Scientist: The target is TOG array regulator of axonemal microtubules protein 1-like from Salmoninae, possibly a single domain: MAQNHMDILMPKLHDICLAIINEVKNLRSAVSCAAMATLGDMYVHLQRAMDSEVEGTARVLLHKASEANTFIRQGANFALGHMVQSCTPTRVMNALLVGGLSHRNAAVRSCTAQHLERLAEVMGMARLLSGKKDLTDRFLIAVSKLAVDPAQEARHHGRNILRNVATNGDFAKMWDKFAPRKERESLREVISKVNLKERNI

The starting nanobody, numbered sequentially, is: EVQLVESGGGLVQPGGSLTLSCAASGSVSSIRFRAWYRQAPGKKRELVAGIFPTGGGGYMDSVKGRFTISRDNAKNSVYLQMNSLRAEDTAVYYCAAQLIKDGRASEYWGQGTLVTVSS

Backbone model:
């Protein structure tokens, strides 16, 4: 019964998402904001049924996070927050990293870092540091890049993630295994300060 | 179909305060973004403040720190608290609601309420 509903919904869902993406691009900021709120509502109500649309909608929302208009940036942040809370976490992580991790625009990288931090809270340290291929390796590579990002906001979020996961007993092994050598070396002092502060108490 | 009714406009001295209200009726569950616009004589209508369904919003630069948008979902209403009013804030204020249905945008407008800031 649920599988048959999804088969019927999926073709309509993609067309609906494409139409909403067109309204996200609307020059009138209030219309764009309403479209982004609609995407947020769809993530919340459709949950994992939105997984096939996560990459396409996330790309547009991440681009909108770089807009000068405050209403647009807040709308994008609202929708991306609901995506993080509602959709399959590995799909969300892929969409964030593909769309935003190496983006030329610092605001997009900062938005990516912010939502990766939220996603890490949803997934939890045990899962993130499990050692699973295409999860632990992608996550630690991404965090290592963001923690040394030229953009202060991206660096802030990346270092917050790093400080949180560094308290987990599996961190050192996974960090040495998957994080690139250059970033491991530049972040050594950040990590040591976390462990020293925790242990001195 | 959504109907919007503004209230709370009036005459106020510079430095004074007013609260505008916008009550929505009809298909209110479809509303995704609510906003206040204003139009001064001889000027184009401009977006003043907007709010998302779960809170959070933005303001035009000239009203930041002076105006606050808020909502009461039980009354299907949004409010604009206007403090430290200036002559430049004199305008007809309109509330608006934006919907997206089947990917298409629709907008609804109130009748407007006049705010006059004068000595």
């Amino acid at each position: 019964m649920a599988q048959n509903h999804m088969d019927i919904l999926m073709p309509k869902l993609h067309d609906i998402c494409l139409a909403i993406i067109n309204e996200v691009k609307n020059l009138r900021s209030a219309v764009s904001c309403a479209a982004m709120a609609t995407l947020g509502d769809m993530y919340v109500h459709l949950q994992r049924a939105m997984d096939s649309e996560v990459e396409g909608t996330a790309r547009v929302l991440l681009h909108k996070a770089s807009e000068a208009n405050t209403f647009i940036r807040q709308g994008a942040n609202f929708a991306l927050g609901h995506m993080v809370q509602s959709c399959t976490p590995t799909r969300v992580m892929n969409a964030l990293l593909v769309g935003g991790l190496s983006h030329r625009n610092a605001a997009v990288r900062s938005c990516t870092a912010q939502h990766l931090e939220r996603l890490a809270e949803v997934m939890g340290m045990a899962r993130l540091l499990s050692g699973k291929k295409d999860l632990t390796d992608r996550f630690l590579i991404a965090v290592s890049k963001l923690a040394v990002d030229p953009a202060q906001e991206a660096r802030h979020h990346g270092r917050n993630i790093l400080r949180n996961v560094a308290t987990n007993g599996d961190f050192a092994k996974m960090w040495d295994k998957f994080a690139p050598r250059k970033e491991r070396e530049s972040l050594r002092e950040v990590i040591s300060k976390v462990n020293l502060k925790e242990r001195n108490i | 179909e959504v109907q919007l009714v503004e209230s709370g406009g009036g005459l106020v001295q510079p430095g004074g305060s007013l609260t505008l209200s916008c009550a929505a009726s009809g298909s209110v569950s479809s509303i995704r973004f609510r906003a206040w616009y204003r139009q001064a004589p001889g000027k184009k209508r401009e977006l003043v403040a907007g709010i998302f369904p779960t809170g959070g919003g933005g303001y035009m630069d000239s009203v930041k720190g002076r105006f606050t948008i808020s909502r009461d979902n039980a009354k299907n209403s949004v409010y604009l608290q206007m403090n430290s009013l200036r002559a430049e804030d004199t305008a007809v204020y309109y509330c608006a609601a934006q919907l997206i249905k089947d990917g298409r945008a629709s907008e609804y407008w109130g009748q407007g309420t006049l705010v006059t800031v004068s000595s």

Colleague: Every structure and effect on binding here is a computational prediction, not a measurement.

Scientist: Binder Gly103 grazes target Ala19, Ile20 and Glu23, while Glu107 forms a salt bridge with target Arg28. Do Gly103 to Phe and Glu107 to Leu damage binding?

Colleague: They do; predicted binding suffers badly, and no reliable pose emerges. Losing the charge pair may contribute, as may the added bulk.

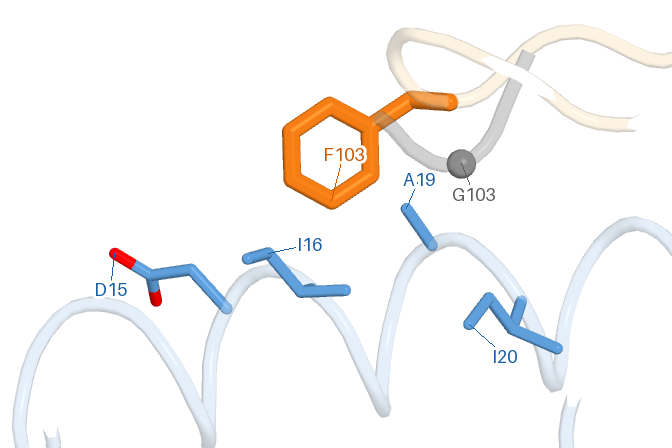
Gly103 to Phe, overlaid on the earlier pose, with the old residue gray, the new orange, and target Asp15, Ile16, Ala19 and Ile20 blue. Here and below, any dashes link polar atoms that lie close in one sampled model; the text follows the consensus of the predictions, so the two can differ.

Scientist: Arg32 contacts target Ala34 and pairs with Asp41; binder Phe52 rests against target Cys33, Gln74, Gly75 and Phe78. Does Arg32 to Gln with Phe52 to His outperform the start?

Colleague: No, it is predicted to underperform, with an uncertain pose. Removing a charge and making a ring more polar could each cost something.

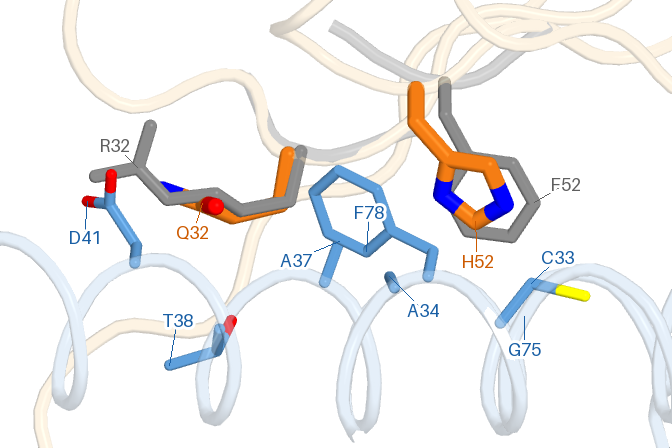
Phe52 to His and Arg32 to Gln, near target Cys33, Asp41 and Phe78.

Scientist: Tyr59 brushes target Phe71. Does Tyr59 to Ser, with Glu107 to Asp at the salt bridge, compromise binding?

Colleague: Yes, severely in the prediction, leaving no dependable pose. Aspartate keeps the charge but may be too short for target Arg28, though the lost ring could also matter.

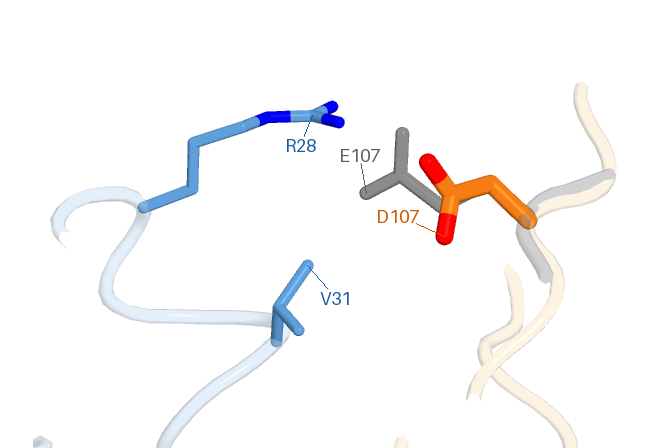
Glu107 to Asp, overlaid on the earlier pose beside target Arg28 and Val31.

Scientist: Gly58 makes a backbone hydrogen bond to target Gln74, and Gln98 touches target Ala30. Do Gly58 to Ala and Gln98 to Val damage binding?

Colleague: They don't; predicted binding improves greatly, making this the current lead. Ala58 meets target Phe71 and Gln74, and Val98 covers target Ala30, Val31 and Ala34. Compact nonpolar groups probably suit these helical surfaces. Binder Met60 also reaches target Phe71, while target Glu23 trades contact with binder Ile100 for a backbone hydrogen bond with Ala105.

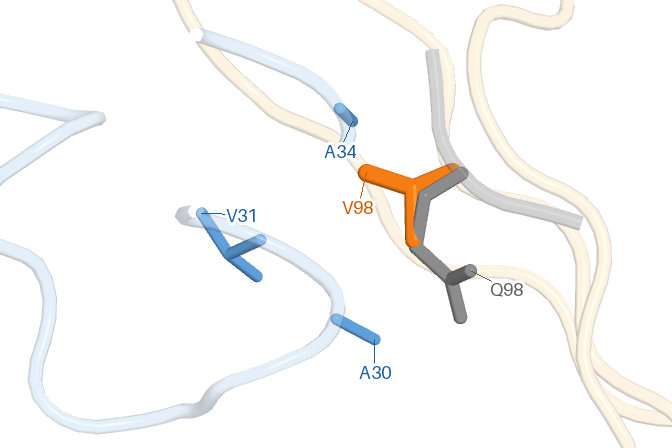
Gln98 to Val, with target Ala30, Val31 and Ala34.

Scientist: Phe33 covers target Ala30, Cys33 and Ala34, sharing Cys33 with binder Phe52. Does Phe33 to Leu with Phe52 to Val beat the current lead?

Colleague: No, modelled binding is far weaker, with no settled pose. Smaller side chains probably cannot fill the space the rings occupy.

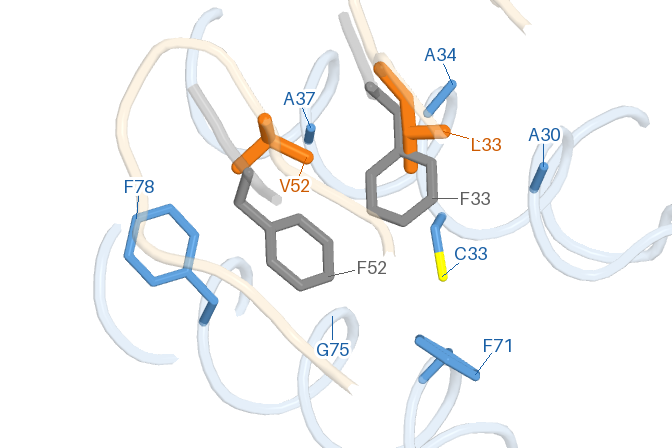
Phe52 to Val and Phe33 to Leu, near target Ala30, Cys33 and Phe78.

Scientist: Ala58 sits against target Phe71 and Gln74, and Glu107 touches target Val31 besides pairing with Arg28. Do Ala58 to Tyr and Glu107 to Val compromise binding?

Colleague: Yes, the computed loss is large, and the pose is unresolved. Tyrosine may crowd the site, and valine cannot form the salt bridge.

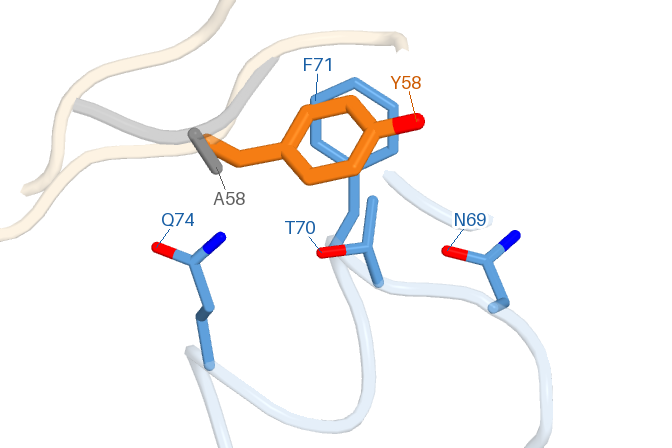
Ala58 to Tyr, overlaid on the earlier pose near target Thr70, Phe71 and Gln74.

Scientist: Ile100 lies against target Ala34, Ala35 and Thr38. Assess whether Ile100 to Tyr, with Glu107 to Gln opposite target Arg28, harms binding.

Colleague: It does; predicted binding drops sharply. Tyr100 swaps target Thr38 for Glu23, which loses its contacts with binder Ala105. Gln107 only skims target Arg28, suggesting that length without charge is insufficient.

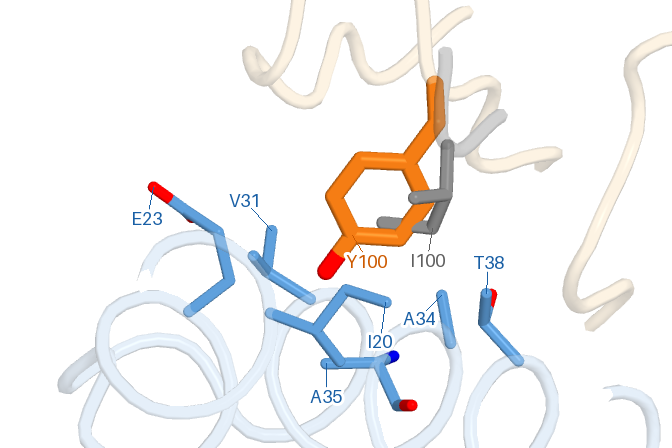
Ile100 to Tyr, with target Glu23, Ala34, Ala35 and Thr38.

Scientist: Pro53 touches target Ala37, beside Phe52 spanning target Cys33 and Phe78. Does Phe52 to Leu with Pro53 to Leu outperform the current lead?

Colleague: No, it is predicted to fall far short. Leu53 reaches target Ala37 and Asp41, but Leu52 keeps only target Phe78. Binder Tyr37, Met60 and Ile100 also lose contacts, suggesting a wider loosening.

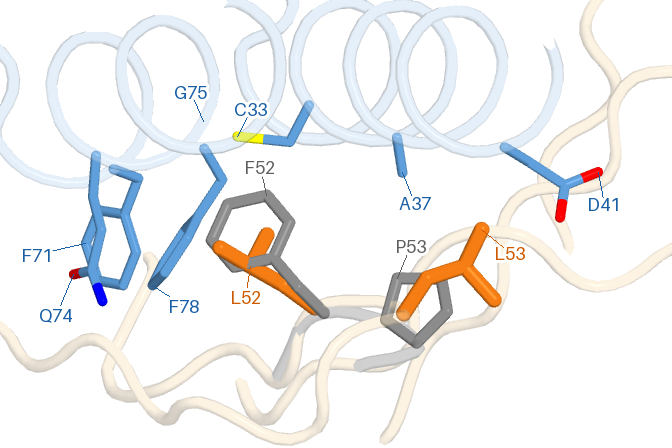
Phe52 to Leu and Pro53 to Leu, near target Ala37, Asp41 and Phe78.

Scientist: Do Phe33 to Leu, over target Ala30, Cys33 and Ala34, and Pro53 to Trp, at target Ala37, compromise binding?

Colleague: Yes, expected binding is much poorer, without a trustworthy pose. Leucine may underfill one site while tryptophan overfills the other.

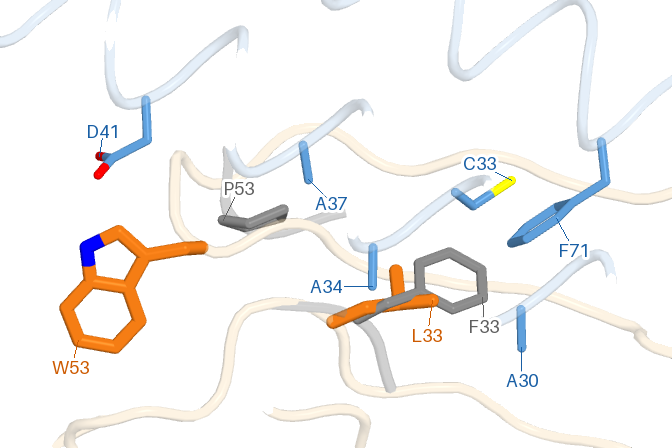
Phe33 to Leu and Pro53 to Trp, near target Cys33, Ala34 and Ala37.

Scientist: Do Ala58 to Met, facing target Phe71 and Gln74, and Glu107 to Tyr, facing target Arg28 and Val31, damage binding?

Colleague: They do; predicted binding suffers heavily, and placement is uncertain. The missing charge is again a plausible cause, so methionine's own effect is unclear.

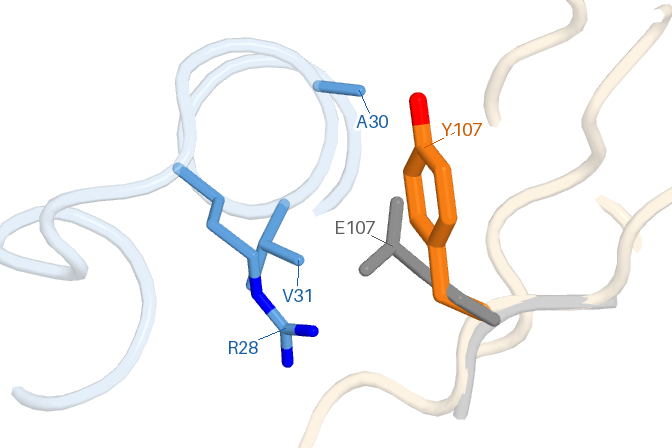
Glu107 to Tyr, overlaid on the earlier pose beside target Arg28, Ala30 and Val31.

Scientist: Gly57 skims target Gln74, part of the patch under binder Phe52. Does Phe52 to Leu with Gly57 to Leu beat the current lead?

Colleague: No, computed binding is far worse. Leu52 again retains only target Phe78, and Leu57 hardly reaches target Gln74, apparently offering no compensation for the ring.

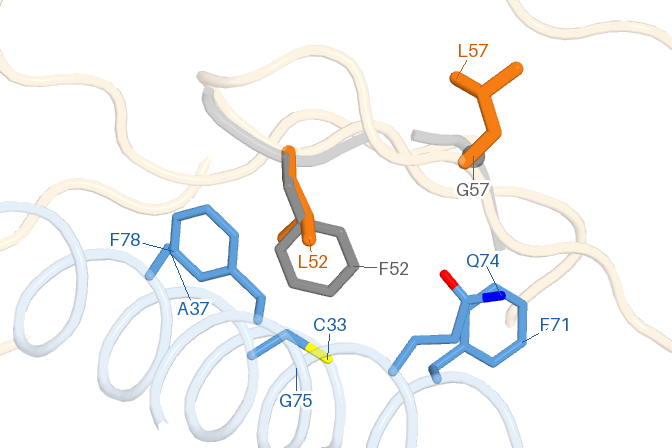
Phe52 to Leu and Gly57 to Leu, near target Gln74, Gly75 and Phe78.

Scientist: Pro53 rests on target Ala37, and Asp102 grazes target Ala19. Do Pro53 to Ser and Asp102 to Leu compromise binding?

Colleague: No, they give a predicted improvement, and both join the current lead. Ser53 hydrogen-bonds to target Asp41, while Leu102 stays peripheral. Binder Thr54 gains target Gly40 and Asp41, Phe52 trades target Gln74 for Ala37, and binder Tyr37 and Ala105 lose some packing. The hydroxyl and a less constrained loop may help, though neither substitution is tested alone.

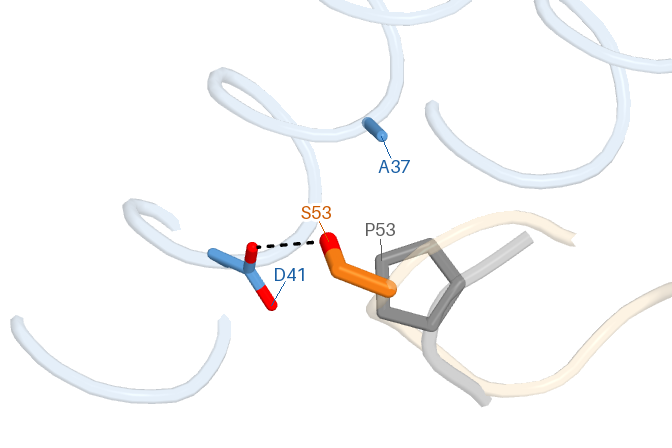
Pro53 to Ser, with target Ala37 and Asp41.

Scientist: Do Ser53 to Leu, at that hydrogen bond, and Phe33 to Gln, over target Ala30, Cys33 and Ala34, hurt binding?

Colleague: They do; modelled binding falls steeply, with no clear pose. Leucine lacks the hydroxyl, and polar glutamine probably suits the nonpolar patch poorly.

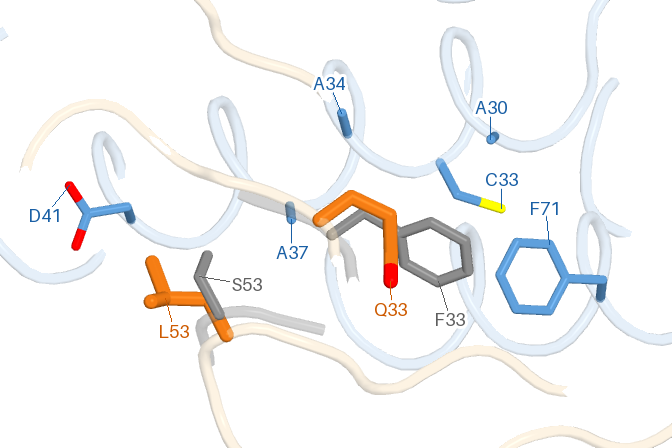
Phe33 to Gln and Ser53 to Leu, near target Ala30, Cys33 and Asp41.

Scientist: Arg104 brushes target Glu23, and Glu107 still pairs with target Arg28. Does Arg104 to Lys with Glu107 to Leu outperform the current lead?

Colleague: No, it underperforms in the prediction. Lys104 remains marginal, Ala105 regains target Glu23, and Ile100 loses target Ala35. Leu107 leans against target Arg28, but packing seemingly cannot replace the charge pair.

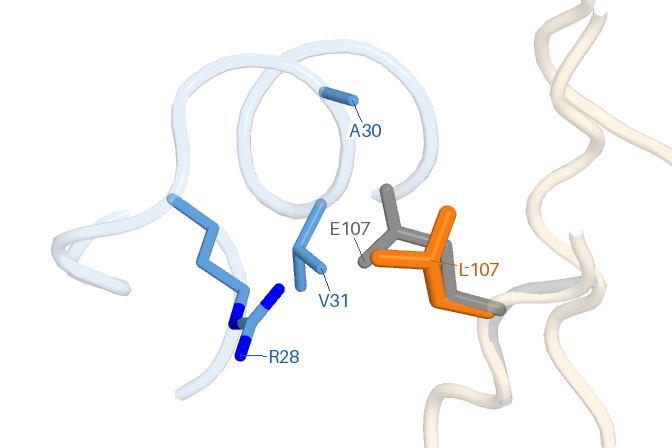
Glu107 to Leu, with target Arg28, Ala30 and Val31.

Scientist: Gly57 lightly touches target Gln74 and Phe78, as Tyr59 does target Thr70 and Phe71. Do Gly57 to Thr and Tyr59 to Phe compromise binding?

Colleague: No, predicted binding improves, and this variant becomes the current lead. Both residues stay at the fringe, and binder Thr54 loses a hydrogen bond to target His82, so the contacts don't explain the gain.

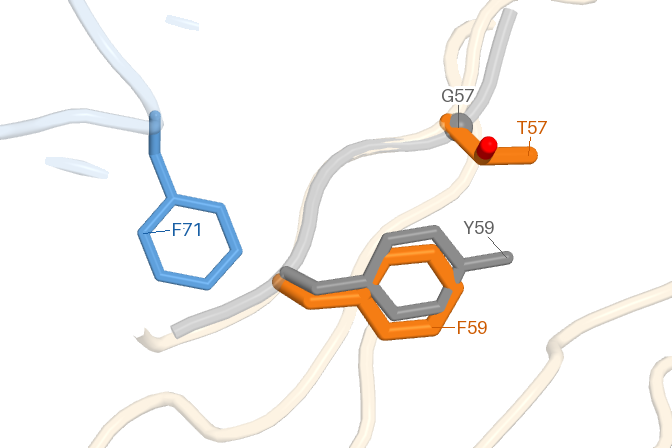
Tyr59 to Phe and Gly57 to Thr, with target Phe71.

Scientist: Phe52 now covers target Cys33, Ala37, Gly75 and Phe78, which binder Thr57 just reaches. Do Phe52 to Val and Thr57 to Ile damage binding?

Colleague: They do; predicted binding suffers greatly. Val52 keeps only target Ala37, and Ile57 stays marginal. Binder Thr54 recovers its bond to target His82 but loses Gly40. The missing ring is the likeliest cause.

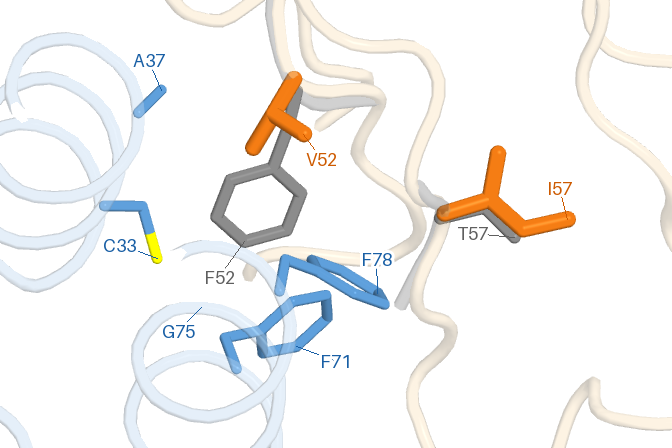
Phe52 to Val and Thr57 to Ile, near target Cys33, Ala37 and Phe78.

Scientist: Which variant ranks highest overall?

Colleague: The one carrying Ser53, Thr57, Ala58, Phe59, Val98 and Leu102, predicted to bind far better than the start: EVQLVESGGGLVQPGGSLTLSCAASGSVSSIRFRAWYRQAPGKKRELVAGIFSTGGTAFMDSVKGRFTISRDNAKNSVYLQMNSLRAEDTAVYYCAAVLIKLGRASEYWGQGTLVTVSS

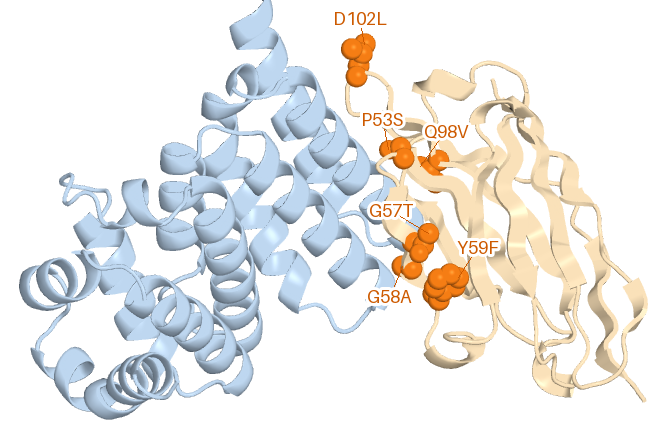
The final complex, with the target pale blue, the binder pale orange, and side chains differing from the start as orange spheres.

Scientist: What does this target want from a binder?

Colleague: The predictions favor a nonpolar center against its helices: aromatic rings at binder positions 33 and 52, compact Ala58 and Val98, and branched Ile100, with framework Leu47 and Met60 against target Phe71. Around that center they favor polar partners, with Glu107 facing target Arg28, and Arg32 and Ser53 facing target Asp41.

Because the substitutions come in pairs, individual roles remain inferences. Still, every variant that replaces Phe33, Phe52 or Glu107 ranks lower, as does every one with a bulky residue at 53 or 58, so the predictions favor avoiding those changes.